The target was a bacterial ABM domain-containing protein, possibly represented here by a single domain. Its binding site combined a helical surface with the neighbouring strands and loops, offering both nonpolar and polar side chains.

Target sequence: MSFVAISKVKFPPALKEAIHAFGLEMVAEAKSQAGLISISFHQSHDENETMMYWEWESQEDHERCMQSEDWNVLMKKSGTLFQSSDVVFSIQTYNRLA

Starting binder sequence: SSIQEIVEIFDEYNKTYRRYKESKDEKLLERLRELIDLFIEVVSKDPKLKKSAFAPMLLDNMILSFRGISQ

Predicted structure:
């Protein structure tokens, strides 16, 4: 049963390019990790939110990604971008049913 | 600063997590829980950290991985 994570970032217009660039770095890092089935990065039509869909072969693959050195570097790097009170982050995990 | 503190806790958590995966030492598992609690405490003392997305993003990274080894 595959393991799915969906994250969302809401941001003010001034941060759009920085949010996109950071999201593309996450996509590149995830693609280097074993066990990734698919990843897709989306911008909302009103341009105020991005959504990232990750699908992994297992929860353990997702955990290994989150614990990798390169991933930890990306998480710490996000501080300059995500410290603004105008940026909102959420993530939720799922089992894929269909 | 509080920001520096949570980054240091995050780094120590991840280092300790890797050691736990190698050794399965129960003392390290308890340390991981203590680091999460400490992170939450530091955030609770700083209204700016409570309002930003940075602390929740680091915390979710730790909590999601902790659930995988504590279940």
């Amino acid at each position: 049963m595959s393991f799915v994570a969906i994250s969302k970032v809401k941001f003010p217009p001034a941060l759009k390019e920085a949010i996109h660039a950071f999201g593309l770095e996450m996509v590149a890092e995830a693609k280097s990790q074993a066990g990734l089935i698919s990843i897709s990065f989306h911008q909302s039509h009103d341009e105020n939110e991005t959504m990232m869909y990750w699908e992994w072969e297992s929860q353990e693959d997702h955990e290994r990604c989150m614990q990798s050195e390169d991933w930890n570097v990306l998480m710490k790097k996000s501080g300059t971008l995500f410290q603004s009170s105008d940026v909102v982050f959420s993530i939720q995990t799922y089992n894929r049913l269909a | 600063s509080s920001i520096q503190e949570i980054v240091e806790i995050f780094d120590e958590y991840n280092k300790t997590y890797r050691r736990y995966k190698e050794s399965k030492d129960e003392k390290l598992l308890e340390r991981l829980r203590e680091l999460i609690d400490l992170f939450i405490e530091v955030v609770s003392k700083d209204p700016k950290l409570k309002k930003s997305a940075f602390a929740p993003m680091l915390l979710d990274n730790m909590i999601l991985s902790f659930r995988g080894i504590s279940q």

The starting design, a 71-residue minibinder, met the site mainly through its first and third helices. All structures and outcomes described here were computed, and none was tested experimentally. Each candidate carried mutations in the binder and was compared with the parent sequence, the best design up to that point.

## Candidate 1: Pro56 to Val

With Pro56 mutated to Val, predicted binding improved. The proline, in helix 3, had made no steady target contact. The valine only grazed target Phe89, and binder Ser52 lost its packing against target Gln83. These contacts explained little, but replacing proline may have steadied the helix by restoring a backbone NH. The mutation was carried forward.

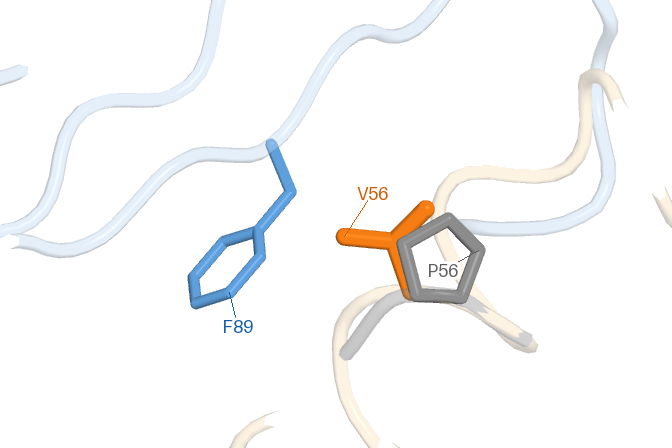
Pro56 to Val near target Phe89, with the old side chain in gray, the new one in orange and target residues in blue. Dashes in these pictures mark polar contacts in a single prediction; only those that persist from model to model count as bonds in the text.

## Candidate 2: Ile3 to Phe

Ile3 to Phe left modelled binding about level with the parent sequence. Both side chains packed against target Gln83 from the start of helix 1, so the ring apparently added little. The mutation was not kept.

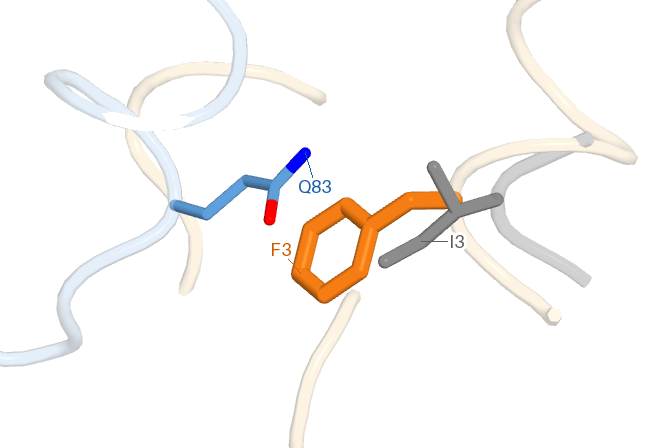
Ile3 to Phe beside target Gln83.

## Candidate 3: Val7 to Phe

Mutating Val7 to Phe lowered predicted affinity. The valine, in helix 1, had rested on target Lys76, whereas the ring also reached Asn72 and Met75. Despite some new contacts nearby, binder Phe10 and Asp11 lost their packing on target Lys76, and the Asp11 salt bridge disappeared. The added bulk probably disturbed this arrangement, and Val7 was retained.

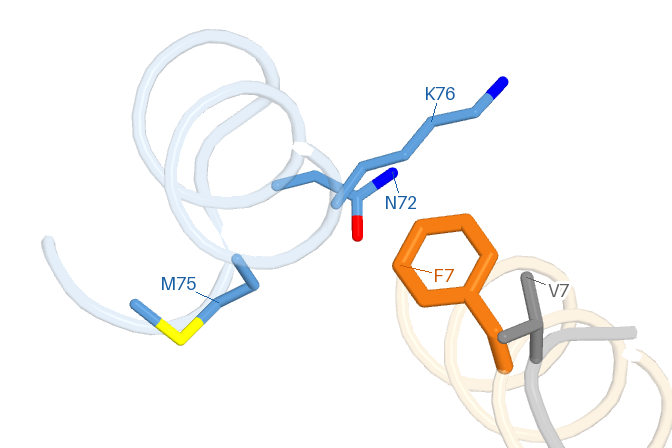
Val7 to Phe with target Asn72, Met75 and Lys76.

## Candidate 4: Val7 to Tyr, Arg18 to Ser, Gly68 to Asn

As a result of Val7 to Tyr, Arg18 to Ser and Gly68 to Asn, computed affinity decreased. The binder adopted a different pose, with Tyr7 hydrogen-bonding to target His62 and packing on Ile91 and Thr93 instead of Lys76. Binder Ser18 lacked the arginine's hydrogen bond to the target Gln67 backbone, and binder Asn68 made no steady contact. The result was consistent with position 7 disfavouring rings, although no mutation was isolated. The set was discarded.

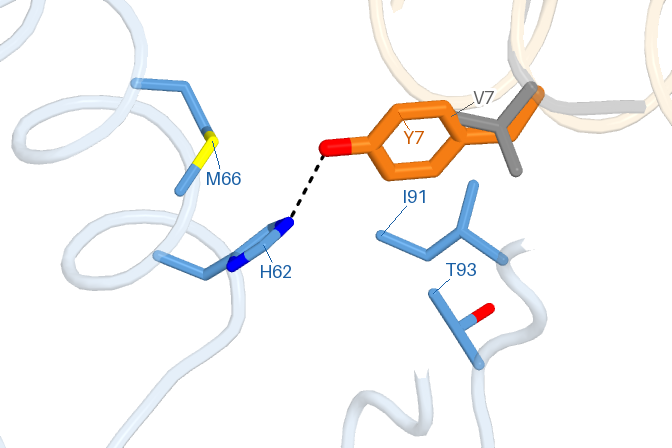
Val7 to Tyr with target His62, Met66, Ile91 and Thr93, showing the old binder laid onto the new pose.

## Candidate 5: Tyr13 to Phe, Asn14 to Arg, Ala53 to Phe, Ser65 to Tyr

With Tyr13 to Phe, Asn14 to Arg, Ala53 to Phe and Ser65 to Tyr, predicted binding suffered severely. No reliable pose emerged. In the parent sequence, Tyr13 had brushed target Gln67, Asn14 and Ser65 had hydrogen-bonded to it, and Ala53 had nestled against target Phe82, Val87 and Val88. Enlarging the side chains at 14, 53 or 65 could have caused crowding. None of the mutations was kept.

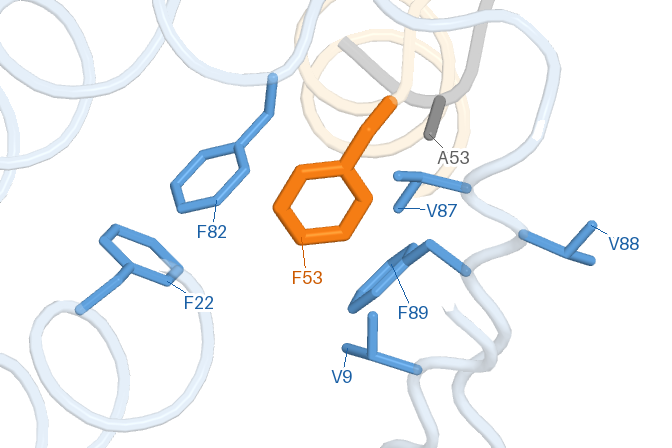
Ala53 to Phe among target Phe22, Phe82, Val87, Val88 and Phe89.

## Candidate 6: Ala53 to Trp

Ala53 to Trp weakened modelled binding sharply relative to the parent sequence. The complex could not be placed with confidence. The alanine, early in helix 3, had sat close enough for a backbone hydrogen bond with target Phe82, which probably left no room for an indole. Ala53 was retained.

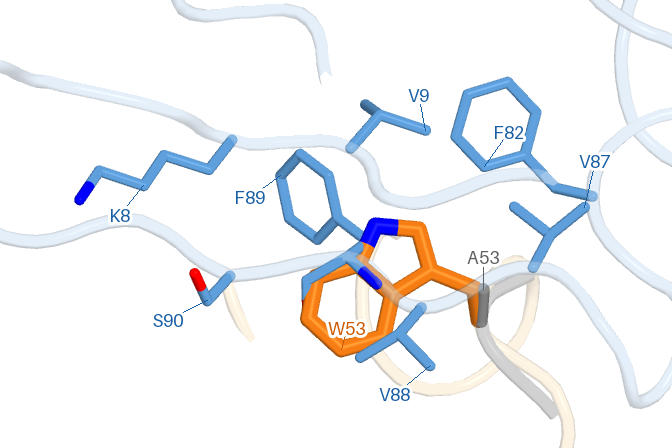
Ala53 to Trp near target Phe82, Val87, Val88 and Phe89, with the variant laid onto the earlier design's pose.

## Candidate 7: Tyr17 to Phe, Phe54 to Ser, Asn61 to Pro, Gln71 to Ile

Combining Tyr17 to Phe, Phe54 to Ser, Asn61 to Pro and Gln71 to Ile greatly lowered predicted affinity. The binding mode became uncertain. Binder Phe54 had packed against target Lys76, Gly79, Phe82 and Gln83, a surface serine could hardly cover. Binder Asn61 had hydrogen-bonded to target Trp71 and the Met66 backbone, and proline there would probably also distort helix 3. Binder Tyr17 had rested on target Gln67, while binder Gln71 had only grazed target Gln59. The effects could not be separated, and the set was dropped.

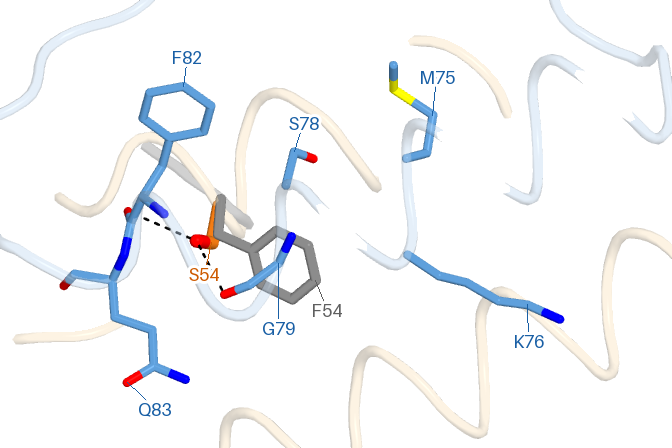
Phe54 to Ser with target Lys76, Gly79, Phe82 and Gln83.

## Candidate 8: Ile3 to Leu, Asp11 to Asn, Phe54 to Met

Following Ile3 to Leu, Asp11 to Asn and Phe54 to Met, computed affinity fell steeply. No dependable pose was found. Leucine was a conservative replacement beside target Gln83, but Asn11 lacked the charge to pair with target Lys76, and Met54 exchanged a rigid ring for a flexible chain. Either loss may have mattered. The parent sequence was unchanged.

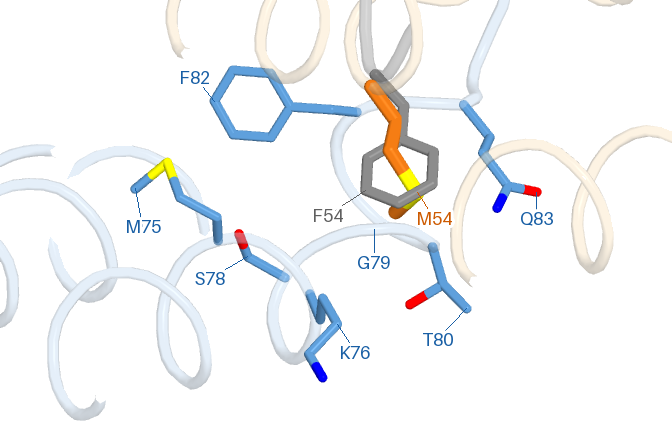
Phe54 to Met near target Lys76, Gly79, Phe82 and Gln83, with the variant laid onto the earlier design's pose.

## Candidate 9: Asn14 to Tyr, Arg18 to His, Leu58 to Asn, Asn61 to Trp

With Asn14 to Tyr, Arg18 to His, Leu58 to Asn and Asn61 to Trp, predicted binding suffered heavily. The model gave no trustworthy pose. The mutations replaced side chains that had hydrogen-bonded to target Met66, Gln67, Trp71 and Asn72, and put a polar amide where binder Leu58 had packed on target Met75. Crowding and lost nonpolar packing were both plausible causes. The candidate was set aside.

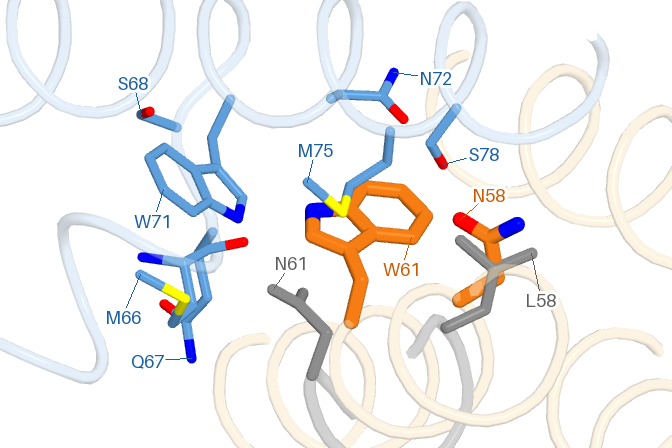
Asn61 to Trp and Leu58 to Asn with target Met66, Gln67, Trp71 and Met75.

## Candidate 10: Phe10 to Met, Asn14 to Gln, Ile69 to Leu

Phe10 to Met, Asn14 to Gln and Ile69 to Leu together weakened modelled binding. Binder Phe10 had covered target Asn72, Met75 and Lys76, whereas methionine touched only Lys76. Binder Gln14 reached the backbone of target Gln67 and Ser68, but binder Arg18 and Asn61 lost their hydrogen bonds to the target backbone. Binder Leu69 made no steady contact. The new polar bonds may not have offset these losses, and the set was not kept.

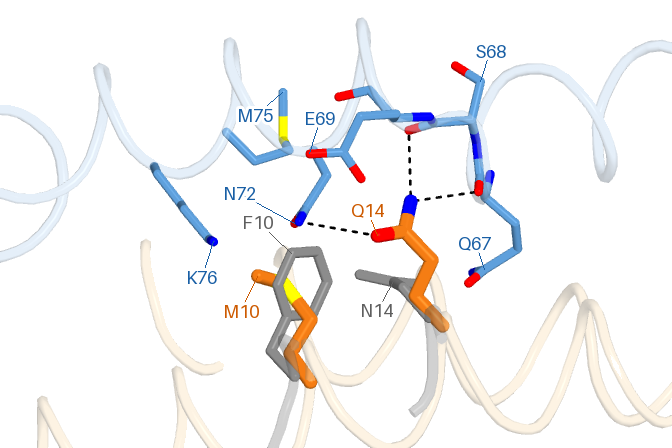
Asn14 to Gln and Phe10 to Met with target Gln67, Ser68, Asn72, Met75 and Lys76.

## Candidate 11: Ala53 to Asn

Mutating Ala53 to Asn lowered predicted affinity markedly. The pose was again unresolved. Even a modest polar side chain thus failed where alanine had fitted against target Phe82, Val87 and Val88. Together with the tryptophan result, this suggested a tight, nonpolar space. Ala53 stayed.

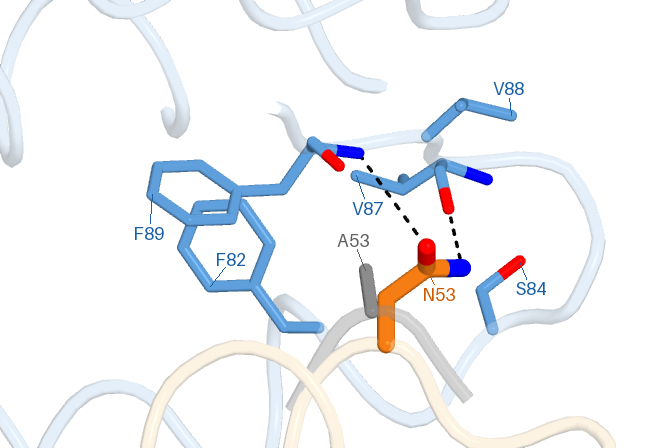
Ala53 to Asn with target Phe82, Val87, Val88 and Phe89.

## Candidate 12: Met57 to Tyr

As a result of Met57 to Tyr, computed affinity decreased. The methionine, in helix 3, had packed among target Phe22, Met75, Phe82 and Phe89. The tyrosine kept Phe89 but turned toward target Met66 and Ile91 and hydrogen-bonded to His62. The pose shifted, and helix 1 traded contacts, with binder Phe10 leaving target Asn72 and Lys76. A flexible nonpolar chain apparently suited this pocket better, and Met57 was retained.

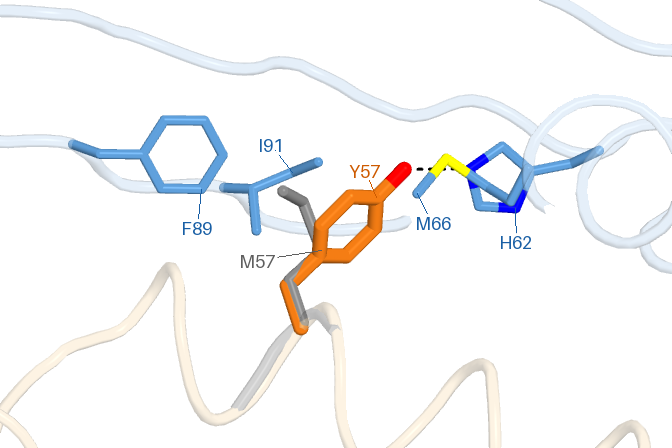
Met57 to Tyr with target His62, Met66, Phe89 and Ile91, showing the old binder laid onto the new pose.

## Candidate 13: Asp60 to Ser

With Asp60 mutated to Ser, predicted binding improved. The aspartate, in helix 3, had packed against target Ile91, while the serine only brushed Phe89 and Ile91. Since contact diminished, the benefit may have come from removing a charge beside a nonpolar strand surface. The mutation was carried forward.

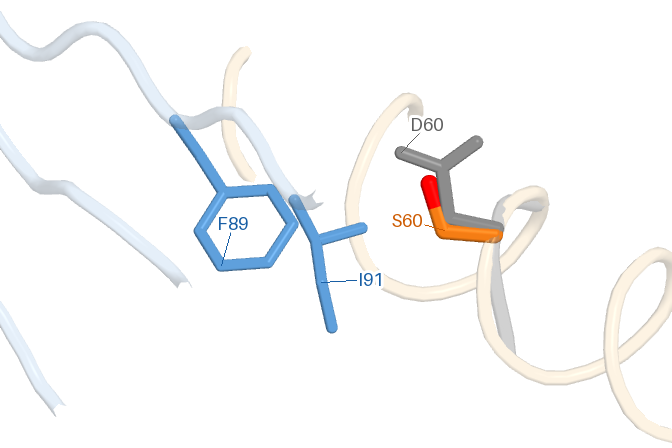
Asp60 to Ser beside target Phe89 and Ile91.

## Candidate 14: Tyr13 to Phe, Asn14 to His, Arg18 to Lys

Tyr13 to Phe, Asn14 to His and Arg18 to Lys strengthened modelled binding over the parent sequence. In this parent, Asn14 had engaged only target Asn72, whereas histidine hydrogen-bonded to Gln67, Glu69 and Asn72. Binder Lys18 gave up the arginine's hydrogen bonds, and binder Phe13 lightly touched target Gln67. Binder Asn61 gained a hydrogen bond to that glutamine but lost its packing on target Met66. The histidine network was a plausible contributor, though it was not tested alone. All three mutations were kept.

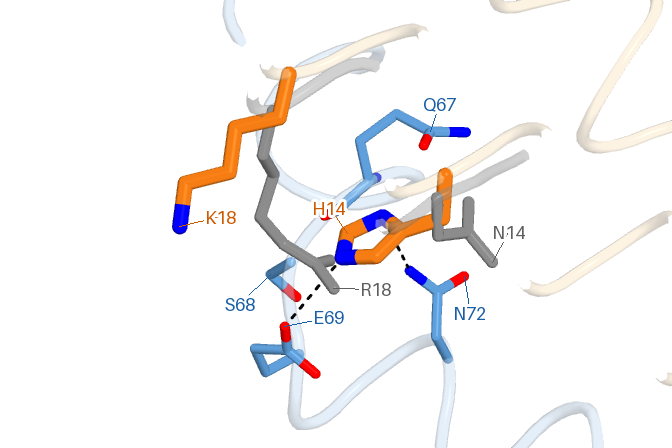
Asn14 to His and Arg18 to Lys with target Gln67, Ser68, Glu69 and Asn72.

## Candidate 15: Ile3 to Phe, Glu22 to Ala, Ser52 to Asn, Arg67 to Glu

Combining Ile3 to Phe, Glu22 to Ala, Ser52 to Asn and Arg67 to Glu raised predicted affinity. In the loop before helix 3, Asn52 packed on target Gln83 and hydrogen-bonded to its backbone, where serine had made only glancing contact. Binder Phe3 still packed on Gln83, and binder positions 22 and 67 had little or no target contact. Elsewhere, binder Tyr17 and Lys21 engaged target Glu63, by packing and a salt bridge respectively, while binder Ala53 lost its backbone hydrogen bond. No single mutation could be credited, and all four were carried forward.

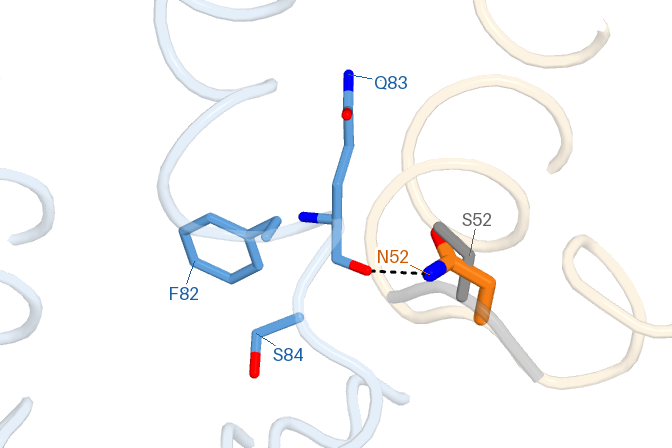
Ser52 to Asn with target Phe82, Gln83 and Ser84.

## Candidate 16: Gln71 to Asn

After Gln71 was mutated to Asn, computed affinity held roughly steady. The binder's terminal glutamine had packed on and hydrogen-bonded to target Gln59, which the shorter asparagine scarcely reached. This peripheral contact apparently mattered little. The mutation was not kept.

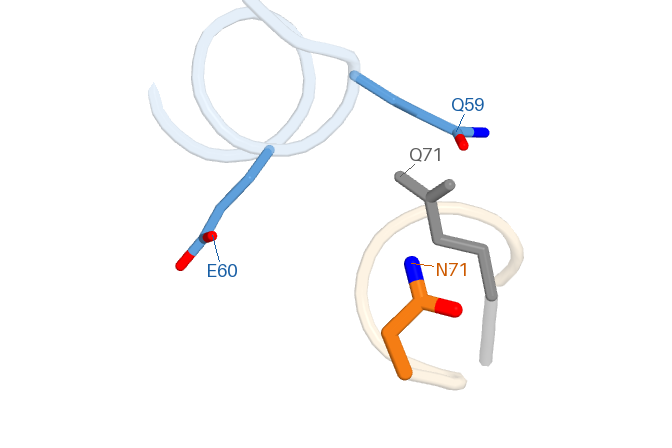
Gln71 to Asn near target Gln59 and Glu60.

## Final design and site preferences

The best design was candidate 15, which also carried the mutations of candidates 1, 13 and 14. It had a confidently modelled interface and was predicted to bind far better than the starting design.

Final binder sequence: SSFQEIVEIFDEFHKTYKRYKASKDEKLLERLRELIDLFIEVVSKDPKLKKNAFAVMLLSNMILSFEGISQ

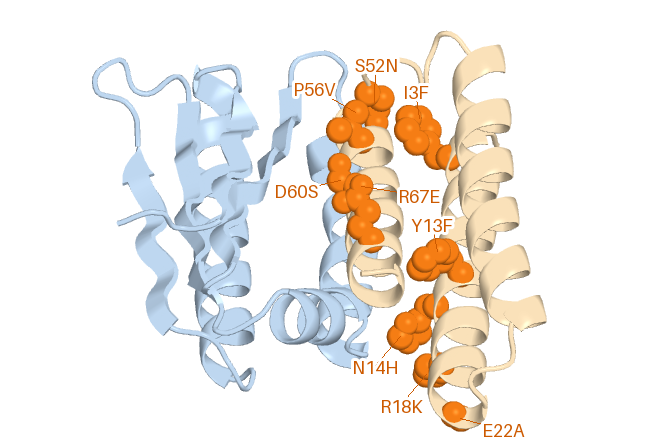
The final complex, with the target in pale blue, the binder in pale orange and side chains that differ from the start as orange spheres.

The predictions favoured a closely fitted nonpolar core, with binder Phe10, Phe54, Met57 and Leu58 covering the target surface around Met75, Phe82 and Phe89. They favoured a very small side chain at binder position 53, valine over proline at 56, and small, neutral serine over aspartate at 60. At target Lys76, they favoured compact Val7 and acidic Asp11 from the binder.

Around this core, the favoured design supplied polar partners. Binder His14, Asn61 and Ser65 hydrogen-bonded to target Gln67, and binder Asn52 to the target Gln83 backbone. Binder Lys18 and Lys21 formed salt bridges with target Glu69 and Glu63, respectively, in the final model. Binder positions 3 and 71 tolerated the single substitutions tried.

The predictions argued most directly against enlarging binder Ala53 or placing an aromatic ring at position 7 or 57. They also disfavoured replacing binder Phe10, Asp11, Phe54, Leu58 or Asn61, although that evidence came only from combined mutations.